# Mutations at the interface of a minibinder and the Trp operon repressor

An arginine projects from a helix of the Trp operon repressor of Silvanigrellales, offering a binder both a charged tip and a hydrocarbon stem. The starting design, a 64-residue minibinder with two helices, meets it with acidic side chains and a tryptophan. All structures and binding effects described here are inferred by computation rather than observed.

Target sequence: MIHPRSHKSTREILEFIAEVHEKNLDDIECEQLLRVFLTPAELDALSQRLQIVDMISKGIAQREISEKLGVGIATVTRGSRMLQENNELLHKVFPRTDQNLS

Starting binder: HRRRRSREAAEGLERYLRLNLPDSKEWLEEAIESGDPAKIREALETYEDVVEMYIEFLEEEAEQ

Predicted complex (target, then binder):
């Protein structure tokens, strides 16, 4: 098999997101859908990763990120590694706009 | 073909790494002064990782 199970799972999720996007759900429906498929812990972990990468892209030092978010420095450093390894891709998406961060 | 990174992305990454070098070094110095082995180990590992990230950045830039 050319594509391992993890790559097949990624493709399936992306297809679902595209289908959901075409349904034009409102914000409440989108939130409900996320809660159907993701546990509170999974949502928190994803939100934390997004916040770390965003703060890194805005030039906030690693120690300050750790203090502000209440996460261990190793978690922040992994975010720095992720940004470095995926620099061009993440540069297209981060930093996020402040107007819509709520 | 070499993988290419936009100048803006590379400049942003370099600024971030150059910010974190002195910050992580200062943290290590504070940890050493505290005398707490766990704090020293954590700060040392962080400093080493930031240094390694910066070396890797410089090597990638030198390859053009």
């Amino acid at each position: 098999m050319i594509h391992p199970r993890s790559h097949k799972s990624t493709r399936e999720i992306l297809e679902f997101i595209a289908e959901v996007h075409e349904k034009n759900l409102d914000d409440i429906e989108c939130e409900q859908l996320l809660r159907v498929f993701l546990t509170p812990a999974e949502l928190d972990a994803l939100s934390q990763r997004l916040q770390i990468v965003d703060m890194i892209s805005k030039g906030i030092a690693q120690r300050e990120i750790s203090e502000k978010l209440g996460v261990g420095i190793a978690t922040v450093t992994r975010g720095s590694r992720m940004l470095q390894e995926n620099n061009e891709l993440l540069h297209k998406v981060f930093p996020r706009t402040d107007q819509n961060l709520s | 073909h070499r993988r290419r990174r936009s100048r803006e992305a590379a400049e942003g990454l370099e600024r971030y790494l150059r910010l974190n070098l002195p910050d992580s070094k200062e943290w290590l110095e504070e940890a050493i002064e505290s005398g707490d082995p766990a704090k020293i180990r954590e700060a040392l590992e962080t400093y080493e990782d930031v240094v390694e990230m910066y070396i890797e950045f410089l090597e990638e830039e030198a390859e053009q």

The binder's first helix runs from target Glu88 and His91, past the loop at Gly59 to Ala61, to that arginine, Arg63. Its second helix lies along target Ile73 to Gln84. Every mutation is in the binder, and each variant is compared with the baseline, the best design up to that point.

## Glutamate 33 to alanine

The glutamate 33 to alanine variant is predicted to bind about as tightly as the baseline. Neither side chain makes a lasting target contact from this first-helix position. Binder Tyr16 loses its contact with target Gln62 at no evident cost, and the starting design remains the baseline.

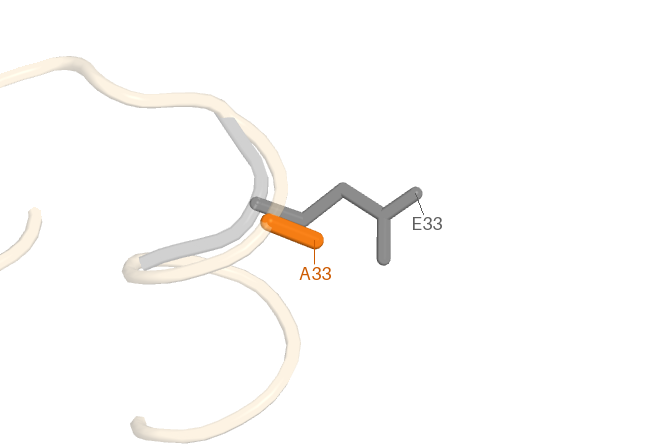
Glutamate 33 to alanine, with the old side chain gray and the new one orange; target residues, blue in close-ups, are here too distant to draw. In every panel, a dashed line is a polar contact in that particular model; the text follows the consensus of the predictions, so the two can differ.

## Glutamate 8 to alanine and glutamate 48 to leucine

With glutamate 8 changed to alanine and glutamate 48 to leucine, predicted affinity falls. Glu8 only grazes target His91, and Glu48, on the second helix, has no stable target partner. The variant cannot be placed reliably on the target, so the contacts leave the loss unexplained.

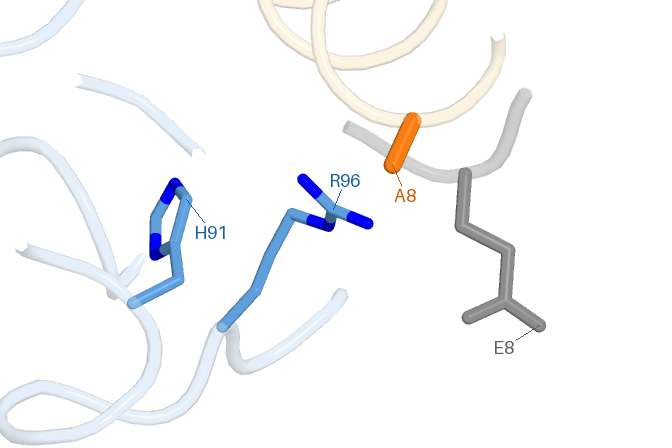
Glutamate 8 to alanine, beside target His91 and Arg96.

## Glutamate 8 to alanine and proline 22 to alanine

Mutating glutamate 8 to alanine and proline 22 to alanine is expected to raise affinity. Ala8 still grazes target His91, and position 22 stays off the interface. Binder Tyr16 gains packing against target Ile60 but loses it at Gln62, while binder Arg5 loses its hydrogen bond to target Asn87.

Proline interrupts backbone hydrogen bonding, so its removal may steady the first helix. Since Ala8 also occurs in the preceding variant, the opposite outcomes presumably trace to positions 22 and 48. Ala8 and Ala22 both enter the baseline.

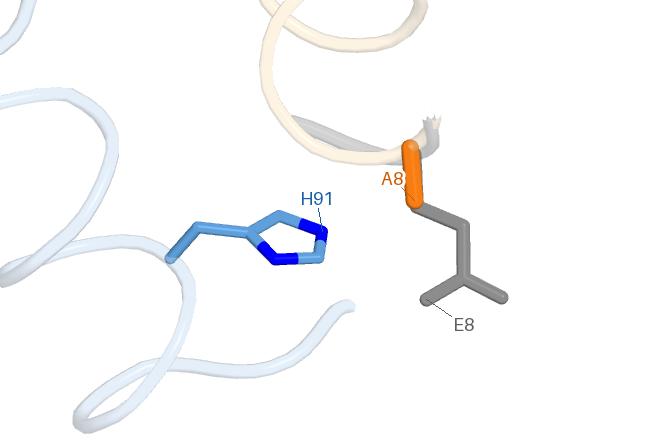
Glutamate 8 to alanine, beside target His91.

## Alanine 9 to methionine and glutamate 26 to valine

The variant combining alanine 9 to methionine with glutamate 26 to valine is predicted to bind less tightly. Ala9 rests against target His91 and forms a backbone hydrogen bond to Asn87, whereas Met9 lies against Glu88. Position 26 skims target Arg63 either way. Binder Ser6, Leu13 and Asp49 also lose interactions, suggesting that methionine's length displaces the binder, although valine's low helix propensity may contribute.

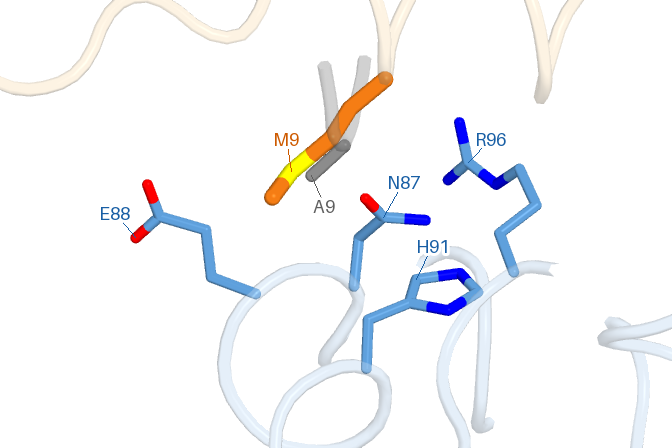
Alanine 9 to methionine, with target Asn87, Glu88, His91 and Arg96.

## Tyrosine 47 to arginine and aspartate 49 to alanine

With tyrosine 47 changed to arginine and aspartate 49 to alanine, computed affinity rises. On the second helix, position 47 has no persistent target contact in either form. Asp49 lies against target Thr77 and forms a salt bridge with Arg81, while Ala49 scarcely reaches either.

That bridge therefore appears dispensable. Alanine's helix preference or the binder's reduced negative charge may compensate, but neither mutation is tested alone. Both are carried forward.

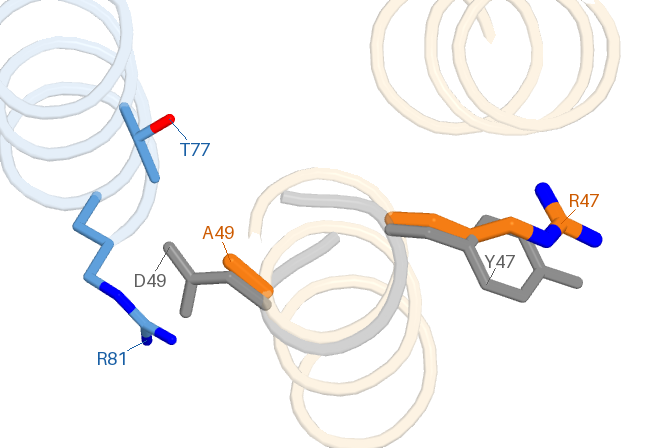
Aspartate 49 to alanine and tyrosine 47 to arginine, with target Thr77 and Arg81.

## Phenylalanine 57 to leucine

Mutating phenylalanine 57 to leucine is expected to lower affinity. Both side chains only brush target Gln84 from the second helix, yet on the first, Ala9 parts from target His91 and Leu13 from target Asn87. The aromatic ring may help hold the helices in their binding arrangement.

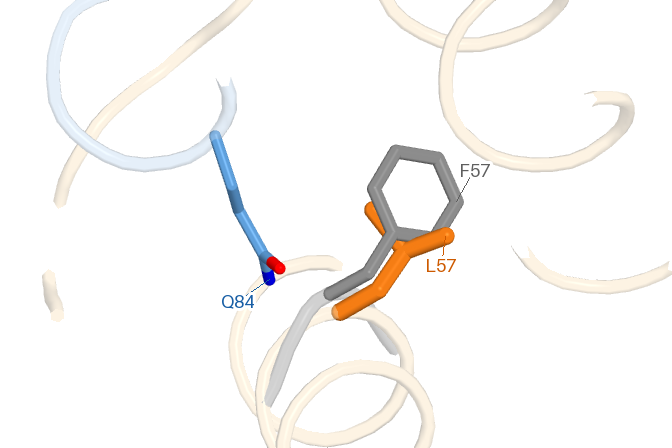
Phenylalanine 57 to leucine, near target Gln84.

## Glutamate 11 to phenylalanine and leucine 13 to methionine

The variant pairing glutamate 11 to phenylalanine with leucine 13 to methionine is modelled to bind less tightly. Position 11 stays clear of the target. Leu13 spans target Gln84 and Asn87, but Met13 keeps only Gln84, and binder Ala9 loses its packing with target His91. Branched leucine may fit this surface better than flexible methionine, though an effect of Phe11 cannot be excluded.

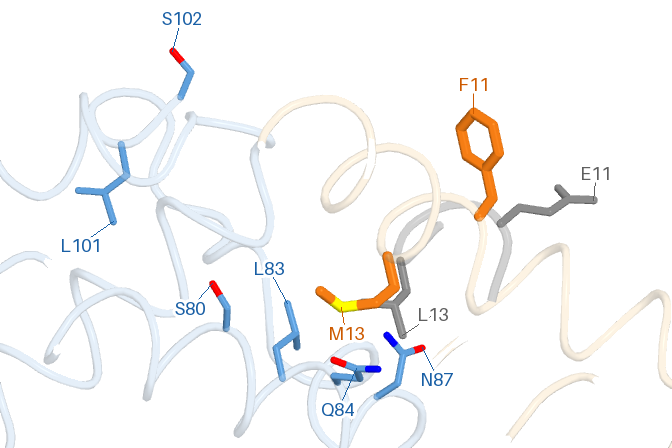
Leucine 13 to methionine and glutamate 11 to phenylalanine, with target residues including Leu83, Gln84 and Asn87.

## Arginine 15 to tryptophan

On mutation of arginine 15 to tryptophan, predicted affinity declines. Arg15 makes only glancing contact with target Asn100, whereas the indole settles against Gly59, Gln99 and Leu101. Binder Asp23 also gains packing with target Arg63. However, binder Ala9 and Leu13 lose their hold on target His91 and Asn87, respectively, so the new contacts may come at the expense of the first helix's fit.

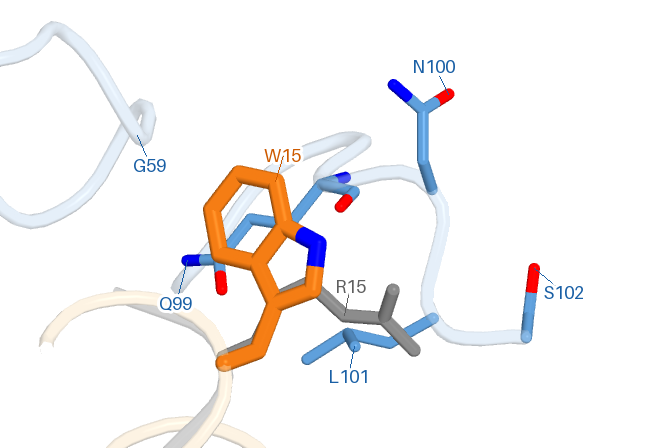
Arginine 15 to tryptophan, with target Gly59 and Gln99 to Ser102.

## Leucine 19 to phenylalanine

Mutating leucine 19 to phenylalanine is expected to lower affinity sharply. Leu19 sits against Ala61 in the target loop, and the variant has no dependable binding orientation. A larger, rigid ring probably cannot fit so near the loop's backbone.

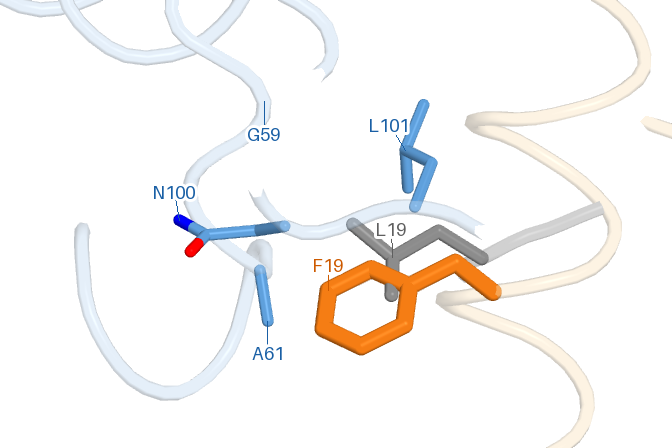
Leucine 19 to phenylalanine, with target Gly59, Ala61, Asn100 and Leu101.

## Serine 24 to threonine

The serine 24 to threonine variant is predicted to bind more tightly than the baseline. Neither residue engages the target consistently. Binder Tyr16 regains packing with target Gln62, while binder Glu56 loses its salt bridge to target Arg81. The added methyl group may adjust the first helix indirectly, but the contacts establish no mechanism. Thr24 joins the baseline.

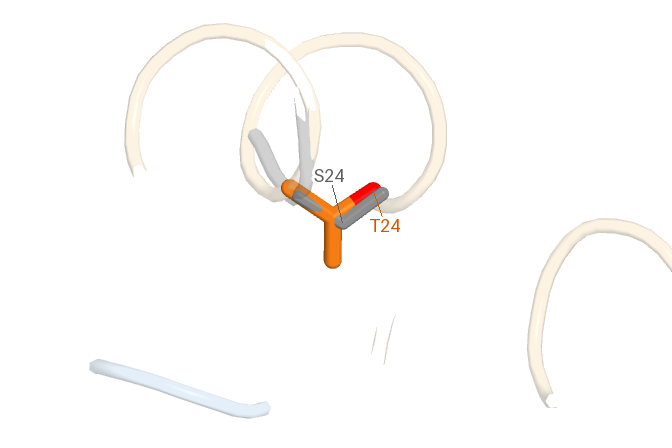
Serine 24 to threonine, with no target residue near enough to draw.

## Asparagine 20 to phenylalanine and glutamate 56 to aspartate

With asparagine 20 changed to phenylalanine and glutamate 56 to aspartate, computed affinity falls steeply. Asn20 lies against target Gln62 and hydrogen-bonds to its backbone, whereas Glu56 now merely skims target Gln84. No reliable complex emerges. Phe20 is the likelier cause, because it adds bulk and cannot supply that hydrogen bond.

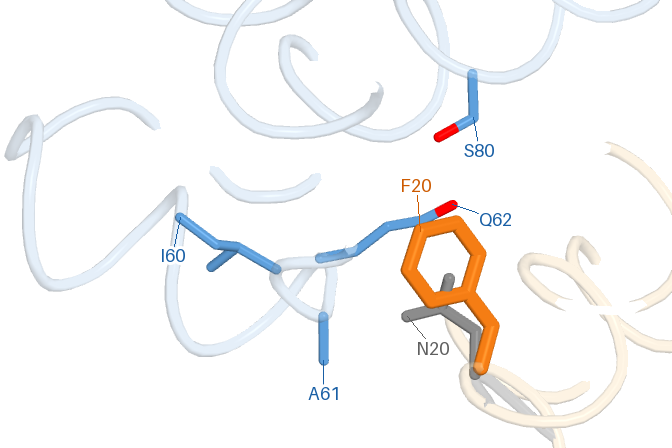
Asparagine 20 to phenylalanine, overlaid on the earlier design's pose, with target Ile60, Ala61, Gln62 and Ser80.

## Aspartate 23 to tyrosine and glutamate 30 to glutamine

Mutating aspartate 23 to tyrosine and glutamate 30 to glutamine is expected to reduce affinity greatly. Both acids form salt bridges with target Arg63, and Asp23 also rests on target Ala61. The variant's placement is uncertain. Loss of charge pairing is a plausible cause, although tyrosine's size may also matter.

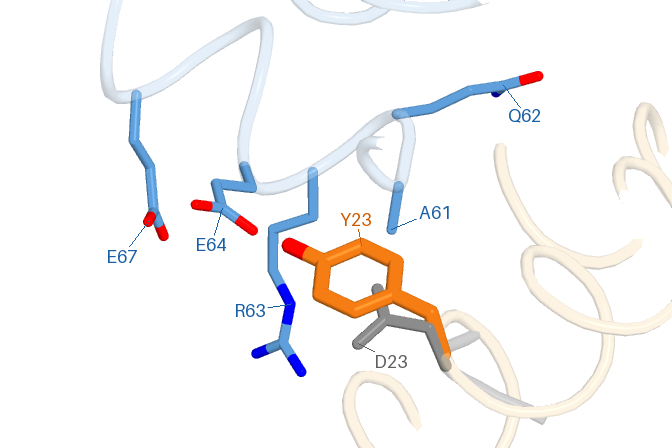
Aspartate 23 to tyrosine, overlaid on the earlier design's pose, with target residues including Ala61 and Arg63.

## Alanine 9 to asparagine and asparagine 20 to histidine

The variant combining alanine 9 to asparagine with asparagine 20 to histidine is predicted to bind far less tightly. In the baseline, Ala9 fits against target Asn87 and His91, and Asn20 bonds to the backbone of target Gln62. The variant finds no convincing position. Both sites may be sensitive to enlargement, as the Met9 and Phe20 variants also suggest, but neither is mutated alone.

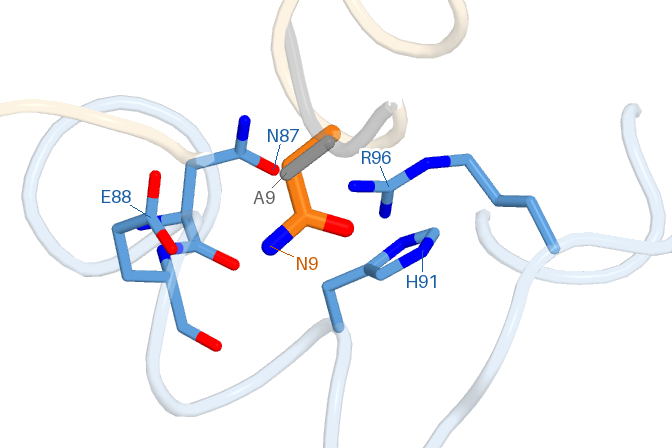
Alanine 9 to asparagine, overlaid on the earlier design's pose, with target Asn87, Glu88, His91 and Arg96.

## Methionine 53 to arginine and phenylalanine 57 to asparagine

With methionine 53 changed to arginine and phenylalanine 57 to asparagine, modelled affinity drops sharply. Met53 lies across target Ser80 and Arg81 and forms a backbone hydrogen bond to Gln84. Arg53 keeps that bond, presses against target Arg81 and Gln84, and adds hydrogen bonds to Gln62 and Ser80. Position 57 still only brushes Gln84. Binder Glu56 recovers its bridge to target Arg81, but binder Ser6 loses its hydrogen bond to target Glu88.

The new polar bonds may not repay the cost of placing a positive charge beside Arg81. Loss of the Phe57 ring, already unfavorable with leucine, may add to the penalty.

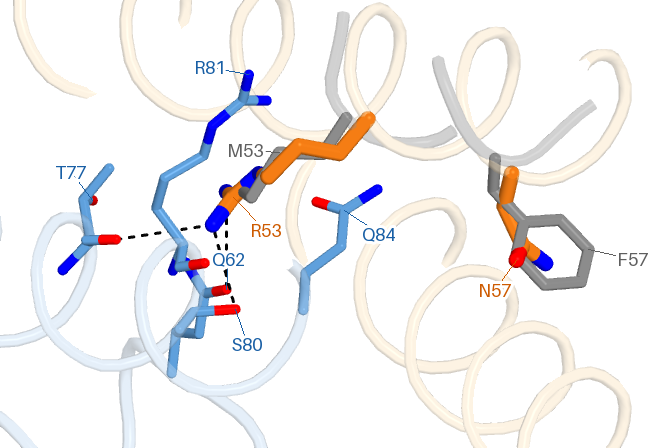
Methionine 53 to arginine and phenylalanine 57 to asparagine, with target Gln62, Thr77, Ser80, Arg81 and Gln84.

## Arginine 5 to methionine and glutamate 56 to aspartate

Mutating arginine 5 to methionine and glutamate 56 to aspartate is expected to lower affinity. Arg5 and Glu56 hardly reach target Glu88 and Gln84, respectively, whereas Met5 rests on target Asn87 and Asp56 forms a salt bridge with target Arg81. Binder Tyr16 loses contact with target Gln62, but that loss is tolerated elsewhere, so the contacts do not explain the result.

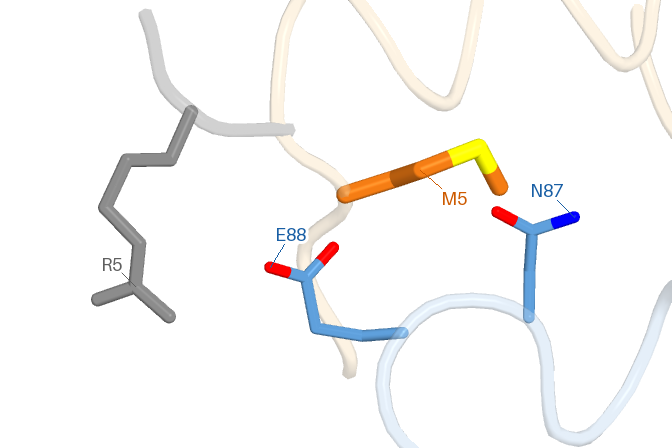
Arginine 5 to methionine, with the old binder overlaid on the new pose, beside target Asn87 and Glu88.

## Alanine 10 to isoleucine and tryptophan 27 to valine

The variant pairing alanine 10 to isoleucine with tryptophan 27 to valine is predicted to bind much less tightly. Ala10 grazes target Asn87, and Ile10 grazes Glu88 as well. Trp27 spans target Arg63 and Ile73, but Val27 reaches only Arg63. Binder Ser6 and Tyr16 also lose interactions with target Glu88 and Gln62, respectively. Removal of the broad indole probably matters, though both β-branched replacements could also weaken the helix.

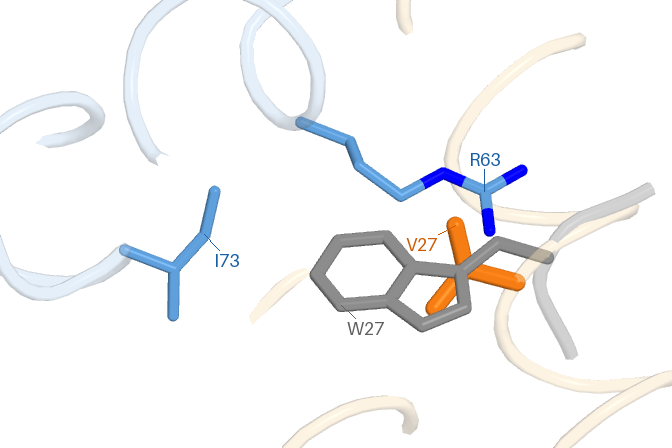
Tryptophan 27 to valine, with target Arg63 and Ile73.

## Leucine 17 to phenylalanine

On mutation of leucine 17 to phenylalanine, computed affinity falls steeply. The ring turns a marginal contact with target Gln84 into packing, and binder Glu56 regains its bridge to target Arg81, but binder Ala9 parts from target His91. The extra bulk may wedge the first helix out of position.

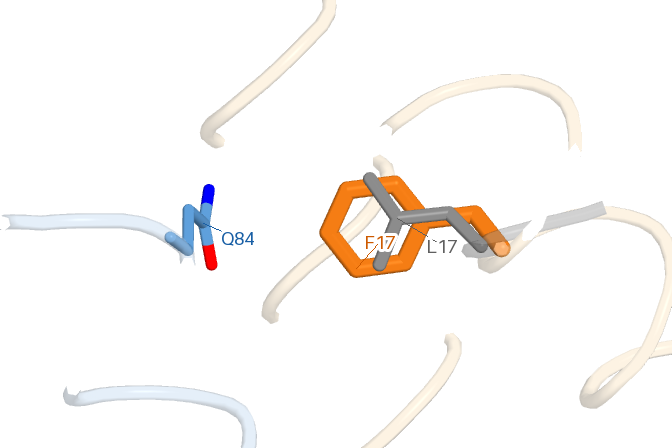
Leucine 17 to phenylalanine, beside target Gln84.

## The resulting design

The best design carries glutamate 8 to alanine, proline 22 to alanine, serine 24 to threonine, tyrosine 47 to arginine and aspartate 49 to alanine. It is predicted to bind far better than the starting design, and its interface is modelled with confidence.

Final binder: HRRRRSRAAAEGLERYLRLNLADTKEWLEEAIESGDPAKIREALETREAVVEMYIEFLEEEAEQ

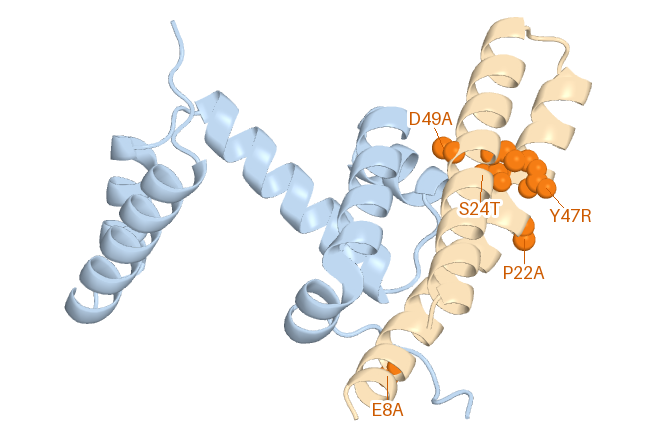
The final complex, with the target pale blue, the binder pale orange and side chains that differ from the start as orange spheres.

## What the target asks of a binder

The predictions favor a first helix that meets target Arg63 with acids at positions 23 and 30, and with a broad aromatic at 27 that also reaches target Ile73. Around the target loop they favor binder Tyr16, a leucine at 19 and a small amide at 20 that bonds to the backbone of target Gln62. Near the binder's amino terminus, Ser6 bonds to target Glu88, a small Ala9 fits against target His91, and Leu13 spans target Gln84 and Asn87. On the second helix, the favored design keeps an uncharged Met53 over target Ser80 and Arg81, with Phe57 nearby. Binder Glu42 and Thr46 contact target Ile73, but like Ser6 and Tyr16 they are untested by mutation.

The predictions disfavor aromatic replacements at binder positions 15, 17 and 19 and, less certainly, larger residues at 9 and 20. Salt bridges to target Arg81 appear unnecessary, and added contacts alone are a poor guide. Every retained residue change ends up at the edge of the interface or away from it, so the predictions favor preserving the central contacts while refining the helices that present them.